A protein surface that mixes greasy side chains with charged ones poses a double problem: a binder must cover the first without stranding the second away from water or a partner. Here that surface is formed by helices and loops of an HNH nuclease domain-containing protein from Actinomycetes, and the binder is a helical miniprotein of 71 residues.

Target sequence: MAVFLAVGPGGRVKVPVAISERTLKIVWSEAGGKCSLCRVLVLTPGTEADDPSVFGELAHIVAKSPGGPRAGGLDPDKLDLHDNLMLLCNKHHKQVDDQPNHFTVEKLRRLKRALRS

Starting binder sequence: MKKLSPEEIYYLIKDLDEKEIARFFLFLYYIEKLRKEKNLSGEEREKILKEAEKYSDFFERVYKKYKKKIS

Backbone model:
Amino acid sequence: MAVFLAVGPGGRVKVPVAISERTLKIVWSEAGGKCSLCRVLVLTPGTEADDPSVFGELAHIVAKSPGGPRAGGLDPDKLDLHDNLMLLCNKHHKQVDDQPNHFTVEKLRRLKRALRS
Amino acid sequence: MKKLSPEEIYYLIKDLDEKEIARFFLFLYYIEKLRKEKNLSGEEREKILKEAEKYSDFFERVYKKYKKKIS
Repeated sequence: MAVFLAVGPGGRVKVPVAISERTLKIVWSEAGGKCSLCRVLVLTPGTEADDPSVFGELAHIVAKSPGGPRAGGLDPDKLDLHDNLMLLCNKHHKQVDDQPNHFTVEKLRRLKRALRS
Repeated sequence: MKKLSPEEIYYLIKDLDEKEIARFFLFLYYIEKLRKEKNLSGEEREKILKEAEKYSDFFERVYKKYKKKIS
């Protein structure tokens, strides 16, 4: 698993905001490797020449960035924890971020809870 | 093999790297597809079986390690 360091304004390293390997694995396990909206497997098989491709990302339910989709109301220490993350394919990750008034916190939490059954 | 819960999946994958996790979920996907899709043609079923077989030795090793931990 790759950990990405964020570099803030002025070139200084800001607090590294990386989702832990443990948290990533919990979210992937809950989703079964599938998009939490459309349930497509977010992996494509490898070839003889290449490893499998991943086209899914962990999406924040409450945005981490100020002014981002559904931002606010959650303790900053909880933003990168399992309860605030969903596995989404590239298509639905963009849609959820672009349409935050349709994809509300309550709606996304309900969809995430439904994965358990 | 019985259906795995999210908790069981986590303990199976917690020590795997990114490539191994991809193989794990691909295998589960193929097995689930074979189990759940009732209208697969014989040709479609055989193709899915061939894909699943690419990961069966890997999955068996991971599952054996997990069984050892819970026994």

All structures and binding changes here are computed from predicted interfaces, not measured. Each step makes substitutions in the binder and is compared with the best design so far, initially the starting sequence.

Problem. Binder Y10, in the first helix, lies against target R22, K25 and I26 and hydrogen-bonds to S29 through backbone. Binder K19, in the second helix, forms a salt bridge with target D51. What do Y10R and K19V do?

Solution. The modelled interaction gets weaker. R10 keeps only target I26, and V19 touches target D51 without pairing with its charge. Either loss could be responsible.

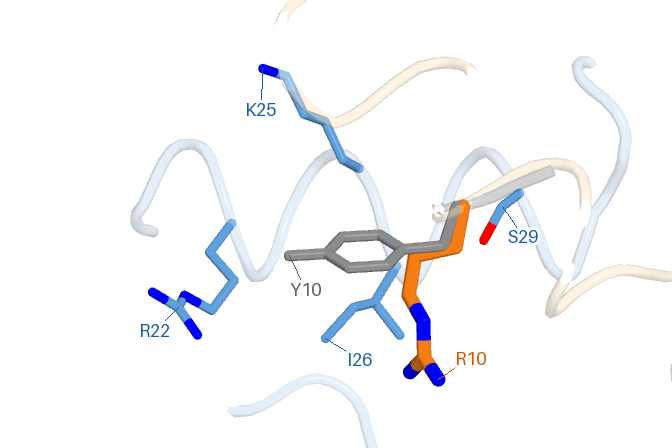
Y10R beside target R22, K25, I26 and S29, with the old side chain gray, the new one orange and the target blue. These views use one predicted model apiece and draw its polar contacts as dashes; the text goes by what most predictions agree on, which may be fewer bonds.

Problem. In the second helix, E18 hydrogen-bonds to the backbone of target A2, and Y29 rests on target L41. How do E18S and Y29V fare?

Solution. The design ranks far worse. S18 has no stable partner, and binder Y10 loses target R22. V29 still reaches target L41, but probably covers it less well than a ring.

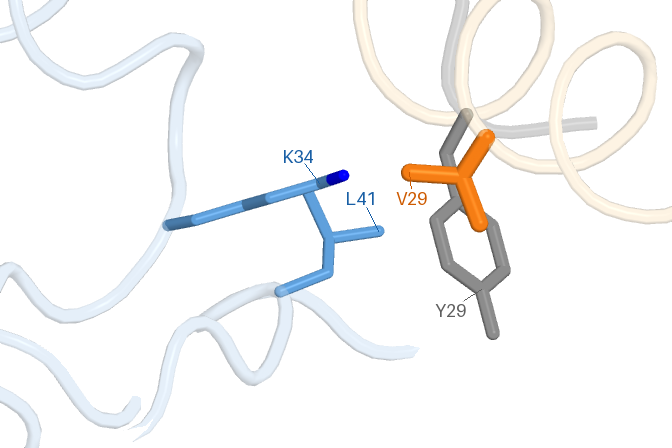
Y29V with target K34 and L41.

Problem. E18Q revisits the hydrogen bond to target A2, while E37D shortens a loop residue with no lasting target contact. What follows?

Solution. The ranking is essentially unchanged, and neither substitution is kept. Neither new residue holds the target, so that hydrogen bond seems dispensable. This points toward Y29V as the previous step's larger cost.

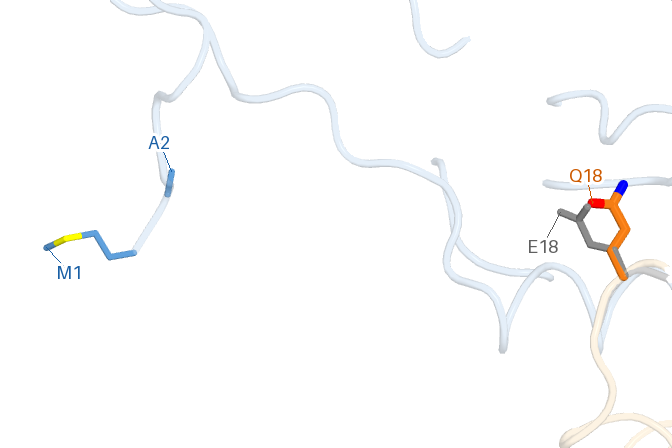
E18Q with target M1 and A2.

Problem. P6, early in the first helix, sits against target E30, and Y10 spans target R22, K25 and I26. What happens with P6N and Y10H?

Solution. The modelled interaction gets much weaker. N6 retains target E30, but H10 misses target R22, and binder A22 loses target L43. A smaller ring and the loss of proline's rigidity may both contribute.

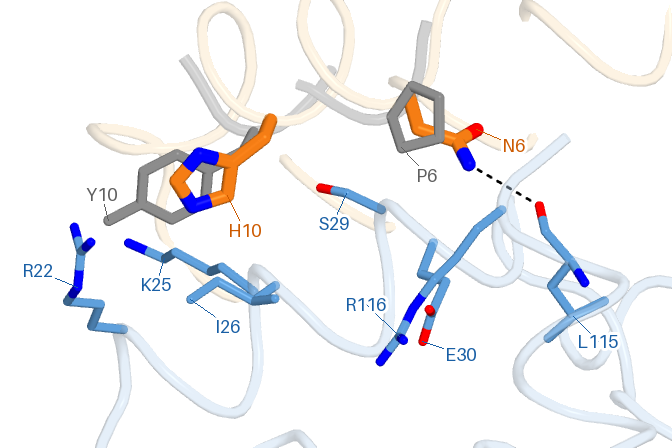
Y10H and P6N with target R22, K25, I26, S29, E30 and R116.

Problem. I13 in the first helix leans on target K25, and A22 in the second meets target L43 and P52. What is the effect of I13R and A22Y?

Solution. The pair is computed to be highly unfavorable, and the binder cannot be placed reliably. Arginine beside a target lysine could be repelled, and tyrosine needs more room than alanine, but no dependable contacts separate these explanations.

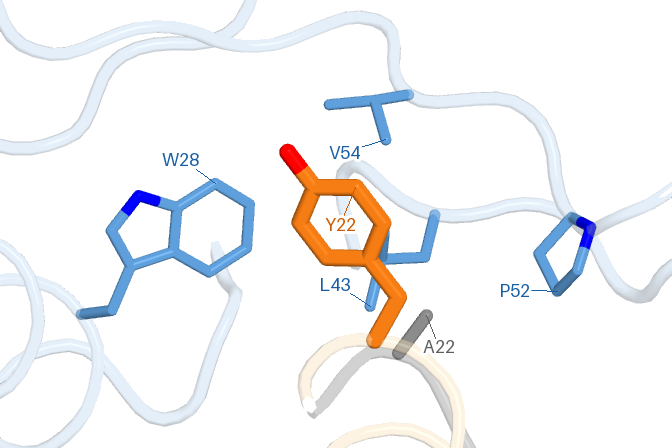
A22Y with target W28, L43, P52 and V54.

Problem. I9 in the first helix contacts target S29, and loop residue D15 only grazes target K25. How does the design respond to I9Y and D15N?

Solution. It ranks much worse, with an uncertain binding position. Tyrosine may crowd the meeting of the helices, or the lost negative charge may matter.

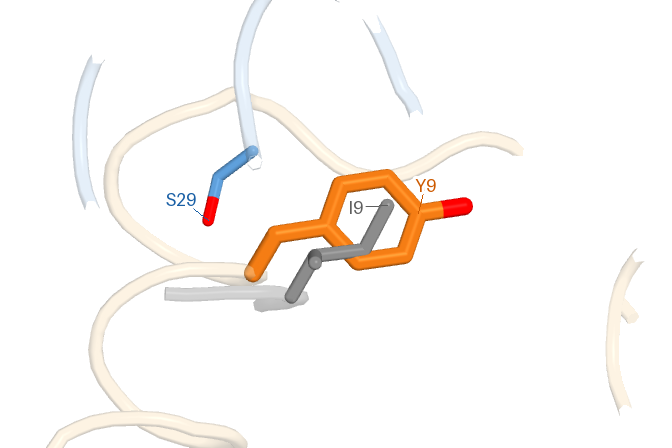
I9Y with target S29.

Problem. D15L makes the loop residue near target K25 hydrophobic, and A22G removes the methyl group touching target L43 and P52. What results?

Solution. The modelled interaction weakens sharply, and no trustworthy arrangement emerges. Glycine tends to loosen a helix, and leucine may disturb the loop, so either is a plausible cause.

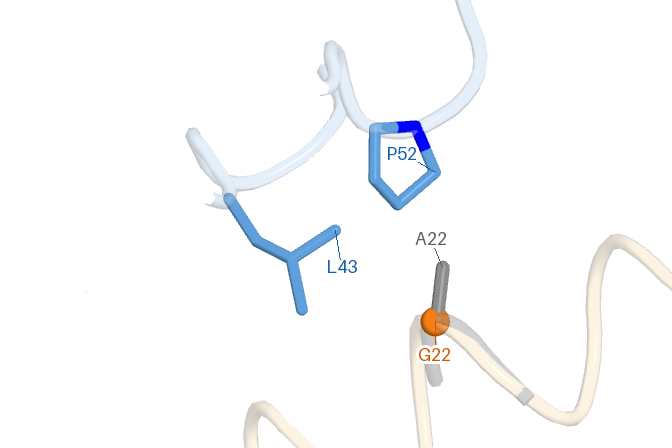
A22G with target L43 and P52.

Problem. Neither E7 in the first helix nor R23 in the second has a persistent target contact. What comes of E7D and R23K, which both preserve charge?

Solution. The modelled interaction gets stronger, and this becomes the best design so far. D7 forms a salt bridge with target R116, which binder P6 now touches too, while K23 remains unengaged. The shorter acid probably positions its charge better, though it is not tested alone.

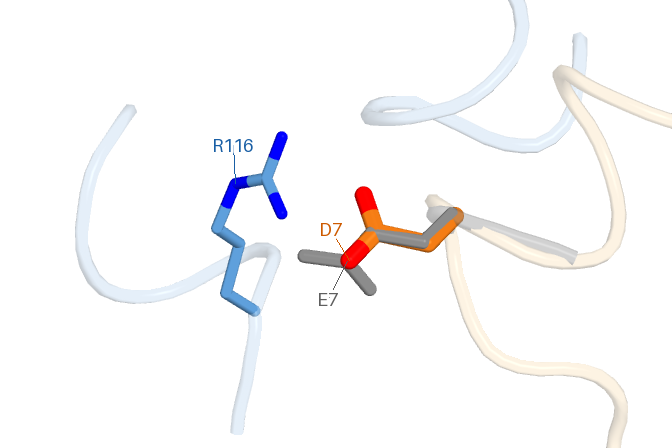
E7D with target R116.

Problem. I13 adjoins target K25, and L26 in the second helix nestles against target L43, P45 and P52. How do I13L and L26W compare?

Solution. They are computed to be very unfavorable, leaving the binder's placement in doubt. Tryptophan may overfill the space along the target loop, though leucine's different branching at position 13 could also matter.

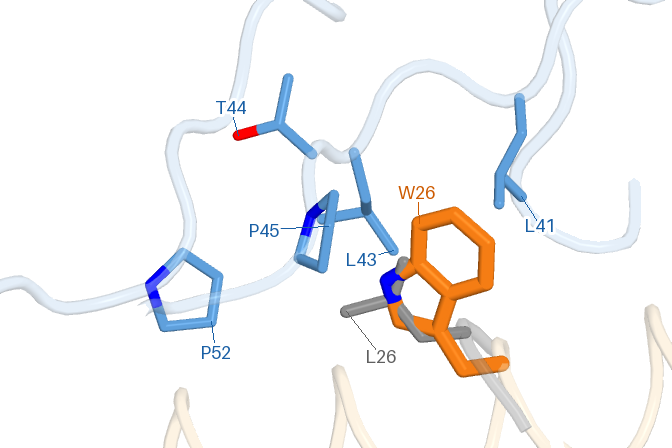
L26W with target L41, L43, T44, P45 and P52.

Problem. P6 now touches target E30 and R116, and Y29 covers target L41. What do P6Q and Y29W bring?

Solution. The design ranks far worse. Q6 hydrogen-bonds to the backbones of target E30 and L115, and W29 keeps target L41, but binder D7 loses its salt bridge to target R116. The added hydrogen bonds apparently cannot offset what the pair disturbs.

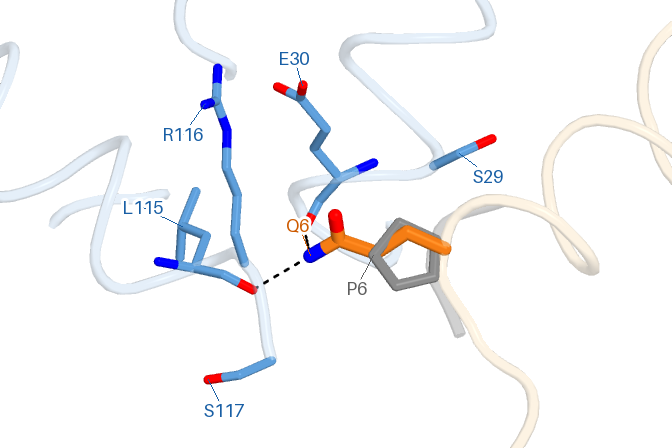
P6Q with target S29, E30, L115, R116 and S117.

Problem. A22 touches target P52, while F25, a turn along the helix, lies over target W28, G32 and G33. What happens with A22F and F25N?

Solution. The modelled interaction becomes much weaker, with no dependable binding geometry. Glycines expose backbone that a flat ring can cover, and small, polar asparagine is probably a poor replacement. The share due to A22F is unknown.

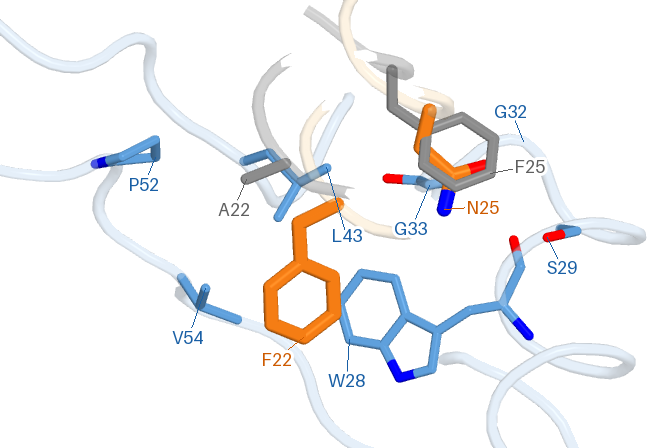
F25N and A22F with target W28, G32, G33, L43, P52 and V54.

Problem. E46 and K67, in the third helix, make no steady contact with the target. What do E46K and K67L change?

Solution. The design ranks about the same and is set aside. Both positions stay off the interface, which likely explains the indifference to their charge.

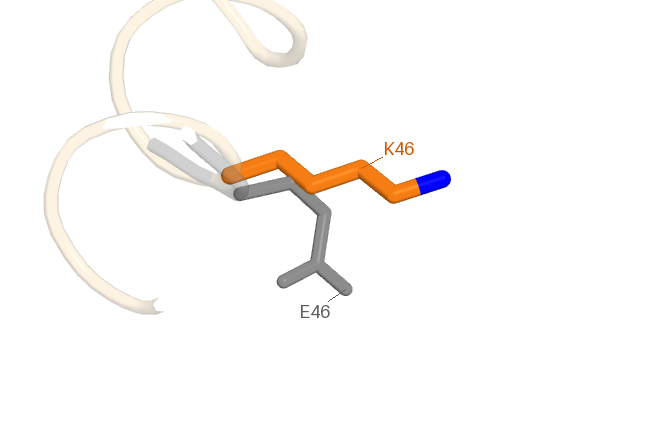
E46K, with no target residue near enough to draw.

Problem. K14 ends the first helix with a backbone hydrogen bond to target K25, and E18 at this point has no stable partner. How do K14E and E18M fare?

Solution. The pair is computed to be favorable and joins D7 and K23 in the best design so far. E14 keeps the hydrogen bond, and M18 settles against target W28 and V54. Flexible methionine plausibly gains by covering this hydrophobic patch, though an acid near target K25 may also help.

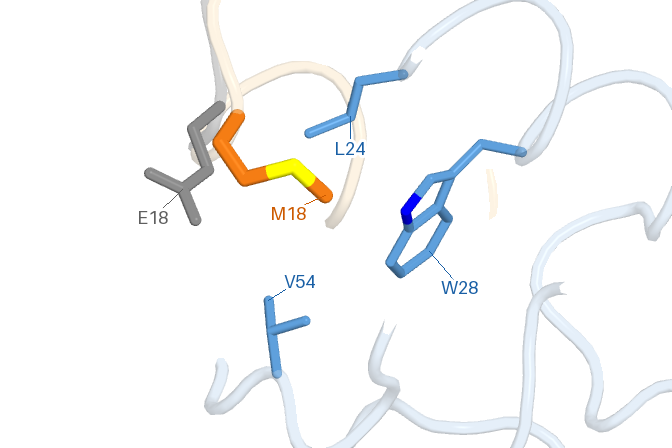
E18M with target L24, W28 and V54.

Problem. K2, near the binder's amino terminus, and L28, in the second helix, lack lasting target contacts. What follows from K2R and L28R?

Solution. The modelled interaction gets far weaker. R2 stays free, while R28 hydrogen-bonds to the backbone of target S117. Binder P6 trades target E30 and R116 for I26, and binder D7 switches from target R116 to R22, suggesting that the first helix shifts to a poorer position.

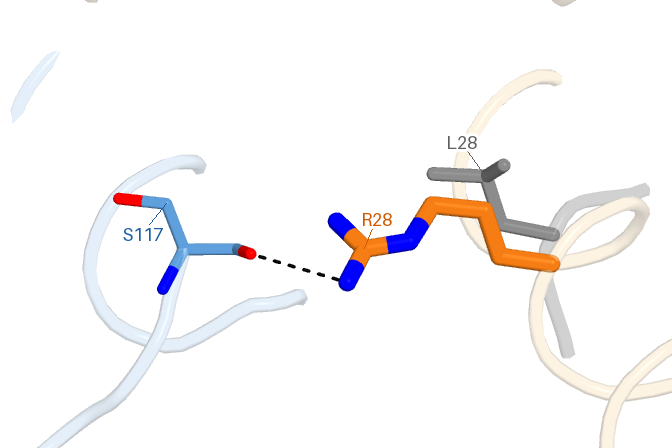
L28R with target S117.

Problem. K19 pairs with target D51, and A22 touches target L43 and P52. What is the result of K19N and A22Y?

Solution. The ranking hardly moves, and the best design so far stands. N19 only brushes target D51. Y22 reaches target W28 and V54 as well as L43 and P52, while binder M18 moves to target L24. The gains may simply cancel the losses. Tyrosine can evidently fit here, which casts suspicion on I13R earlier, although the surrounding sequence has since changed.

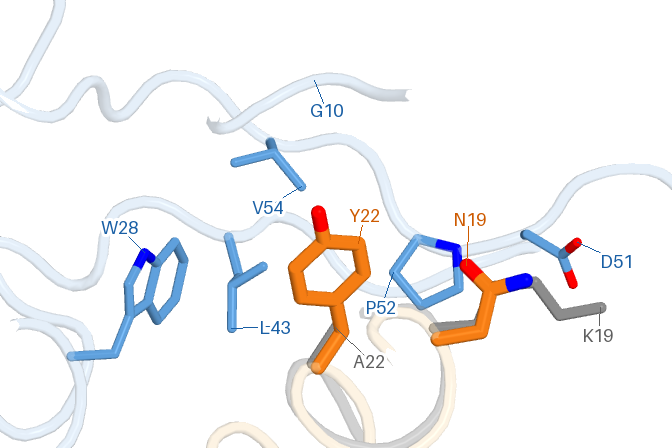
A22Y and K19N with target W28, L43, D51, P52 and V54.

Problem. Loop residue L16 makes a backbone hydrogen bond with target K25, and F25 covers target W28, G32 and G33. What do L16V and F25G do?

Solution. They are computed to be strongly unfavorable, and the complex is no longer predicted with confidence. Removing the ring probably leaves a gap, in line with F25N, although valine could also strain the loop.

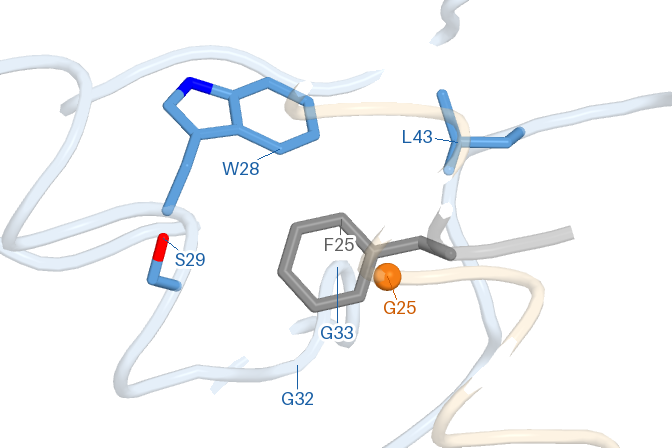
F25G with target W28, S29, G32, G33 and L43.

Problem. E14 and L16 both hydrogen-bond to target K25 through backbone. What happens with E14V and L16E?

Solution. The design ranks much worse, and its position on the target is unresolved. Backbone bonds depend on local shape, which could suffer from valine's poor helix preference or from a charge replacing leucine.

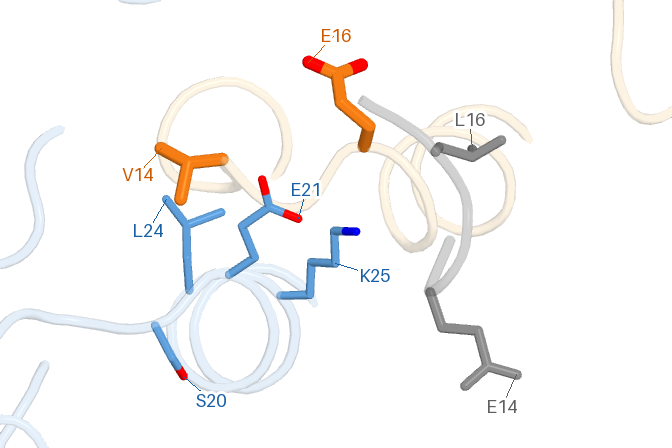
E14V and L16E, overlaid on the earlier design's pose, with target S20, E21, L24 and K25.

Problem. Y10 lies along target R22, K25 and I26, and A22 against target L43 and P52. How do the larger Y10W and A22L perform?

Solution. The modelled interaction gets much weaker. W10 keeps tyrosine's packing partners but loses the hydrogen bond to target S29, and L22 exchanges target P52 for W28. Binder P6 and D7 both leave target R116, so the extra bulk may displace the first helix.

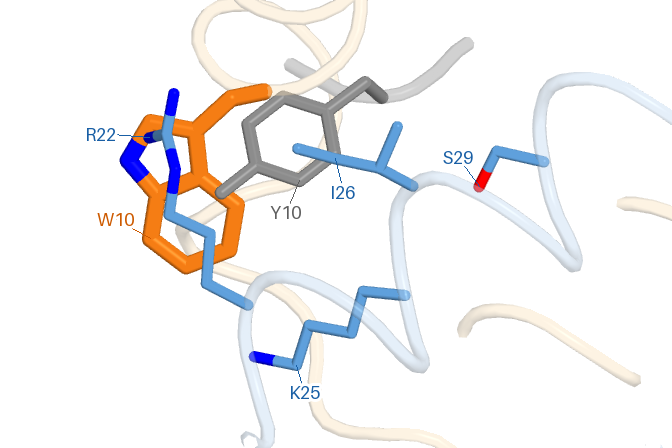
Y10W with target R22, K25, I26 and S29.

Problem. Y10R again replaces the ring beside target R22, K25 and I26, now with E51L at a third-helix residue that skims target P45. What is the outcome?

Solution. The design ranks worse. L51 packs against target P45, and binder K54 and Y55 hydrogen-bond to the backbone of target G46. However, R10 brings positive charge close to target R22, and the salt bridges to target R116 and K34 disappear. Both arginine variants lose the packing on target R22 and K25, suggesting a poor match here.

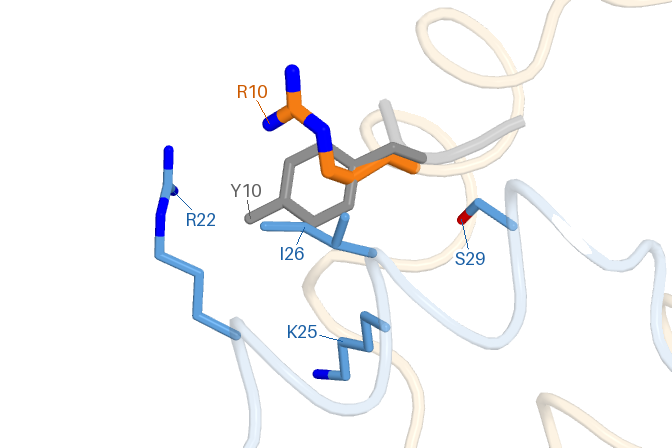
Y10R with target R22, K25, I26 and S29.

The best design overall carries E7D, K14E, E18M and R23K. It ranks better than the start, and its interface is predicted with confidence.

Final binder sequence: MKKLSPDEIYYLIEDLDMKEIAKFFLFLYYIEKLRKEKNLSGEEREKILKEAEKYSDFFERVYKKYKKKIS

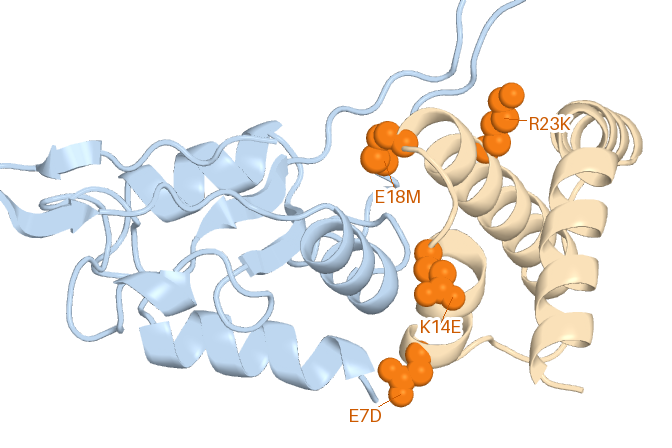
The final complex, with the target pale blue, the binder pale orange and side chains differing from the start as orange spheres.

Because substitutions come in pairs, individual preferences remain inferences. In the binder's first helix, the predictions favor P6 against target E30 and R116, a short acid at position 7 for target R116, and compact hydrophobic I9 and I13 against target S29 and K25. Tyrosine is preferred at position 10, along target R22, K25 and I26, while binder positions 14 and 16 should preserve their backbone bonds to target K25.

In the second helix, the predictions favor hydrophobic coverage: M18 on target W28 and V54, I21 on target K25, F25 over target W28, G32 and G33, L26 on target L43, P45 and P52, and Y29 on target L41. Alanine suffices at position 22, where tyrosine is tolerated in one context. Binder K19 and E32 supply opposite charges for target D51 and K34.

The predictions argue against arginine facing the target's basic helix, removing the ring at binder position 25, disturbing the loop between the first two helices, and adding contacts at the expense of the salt bridge to target R116.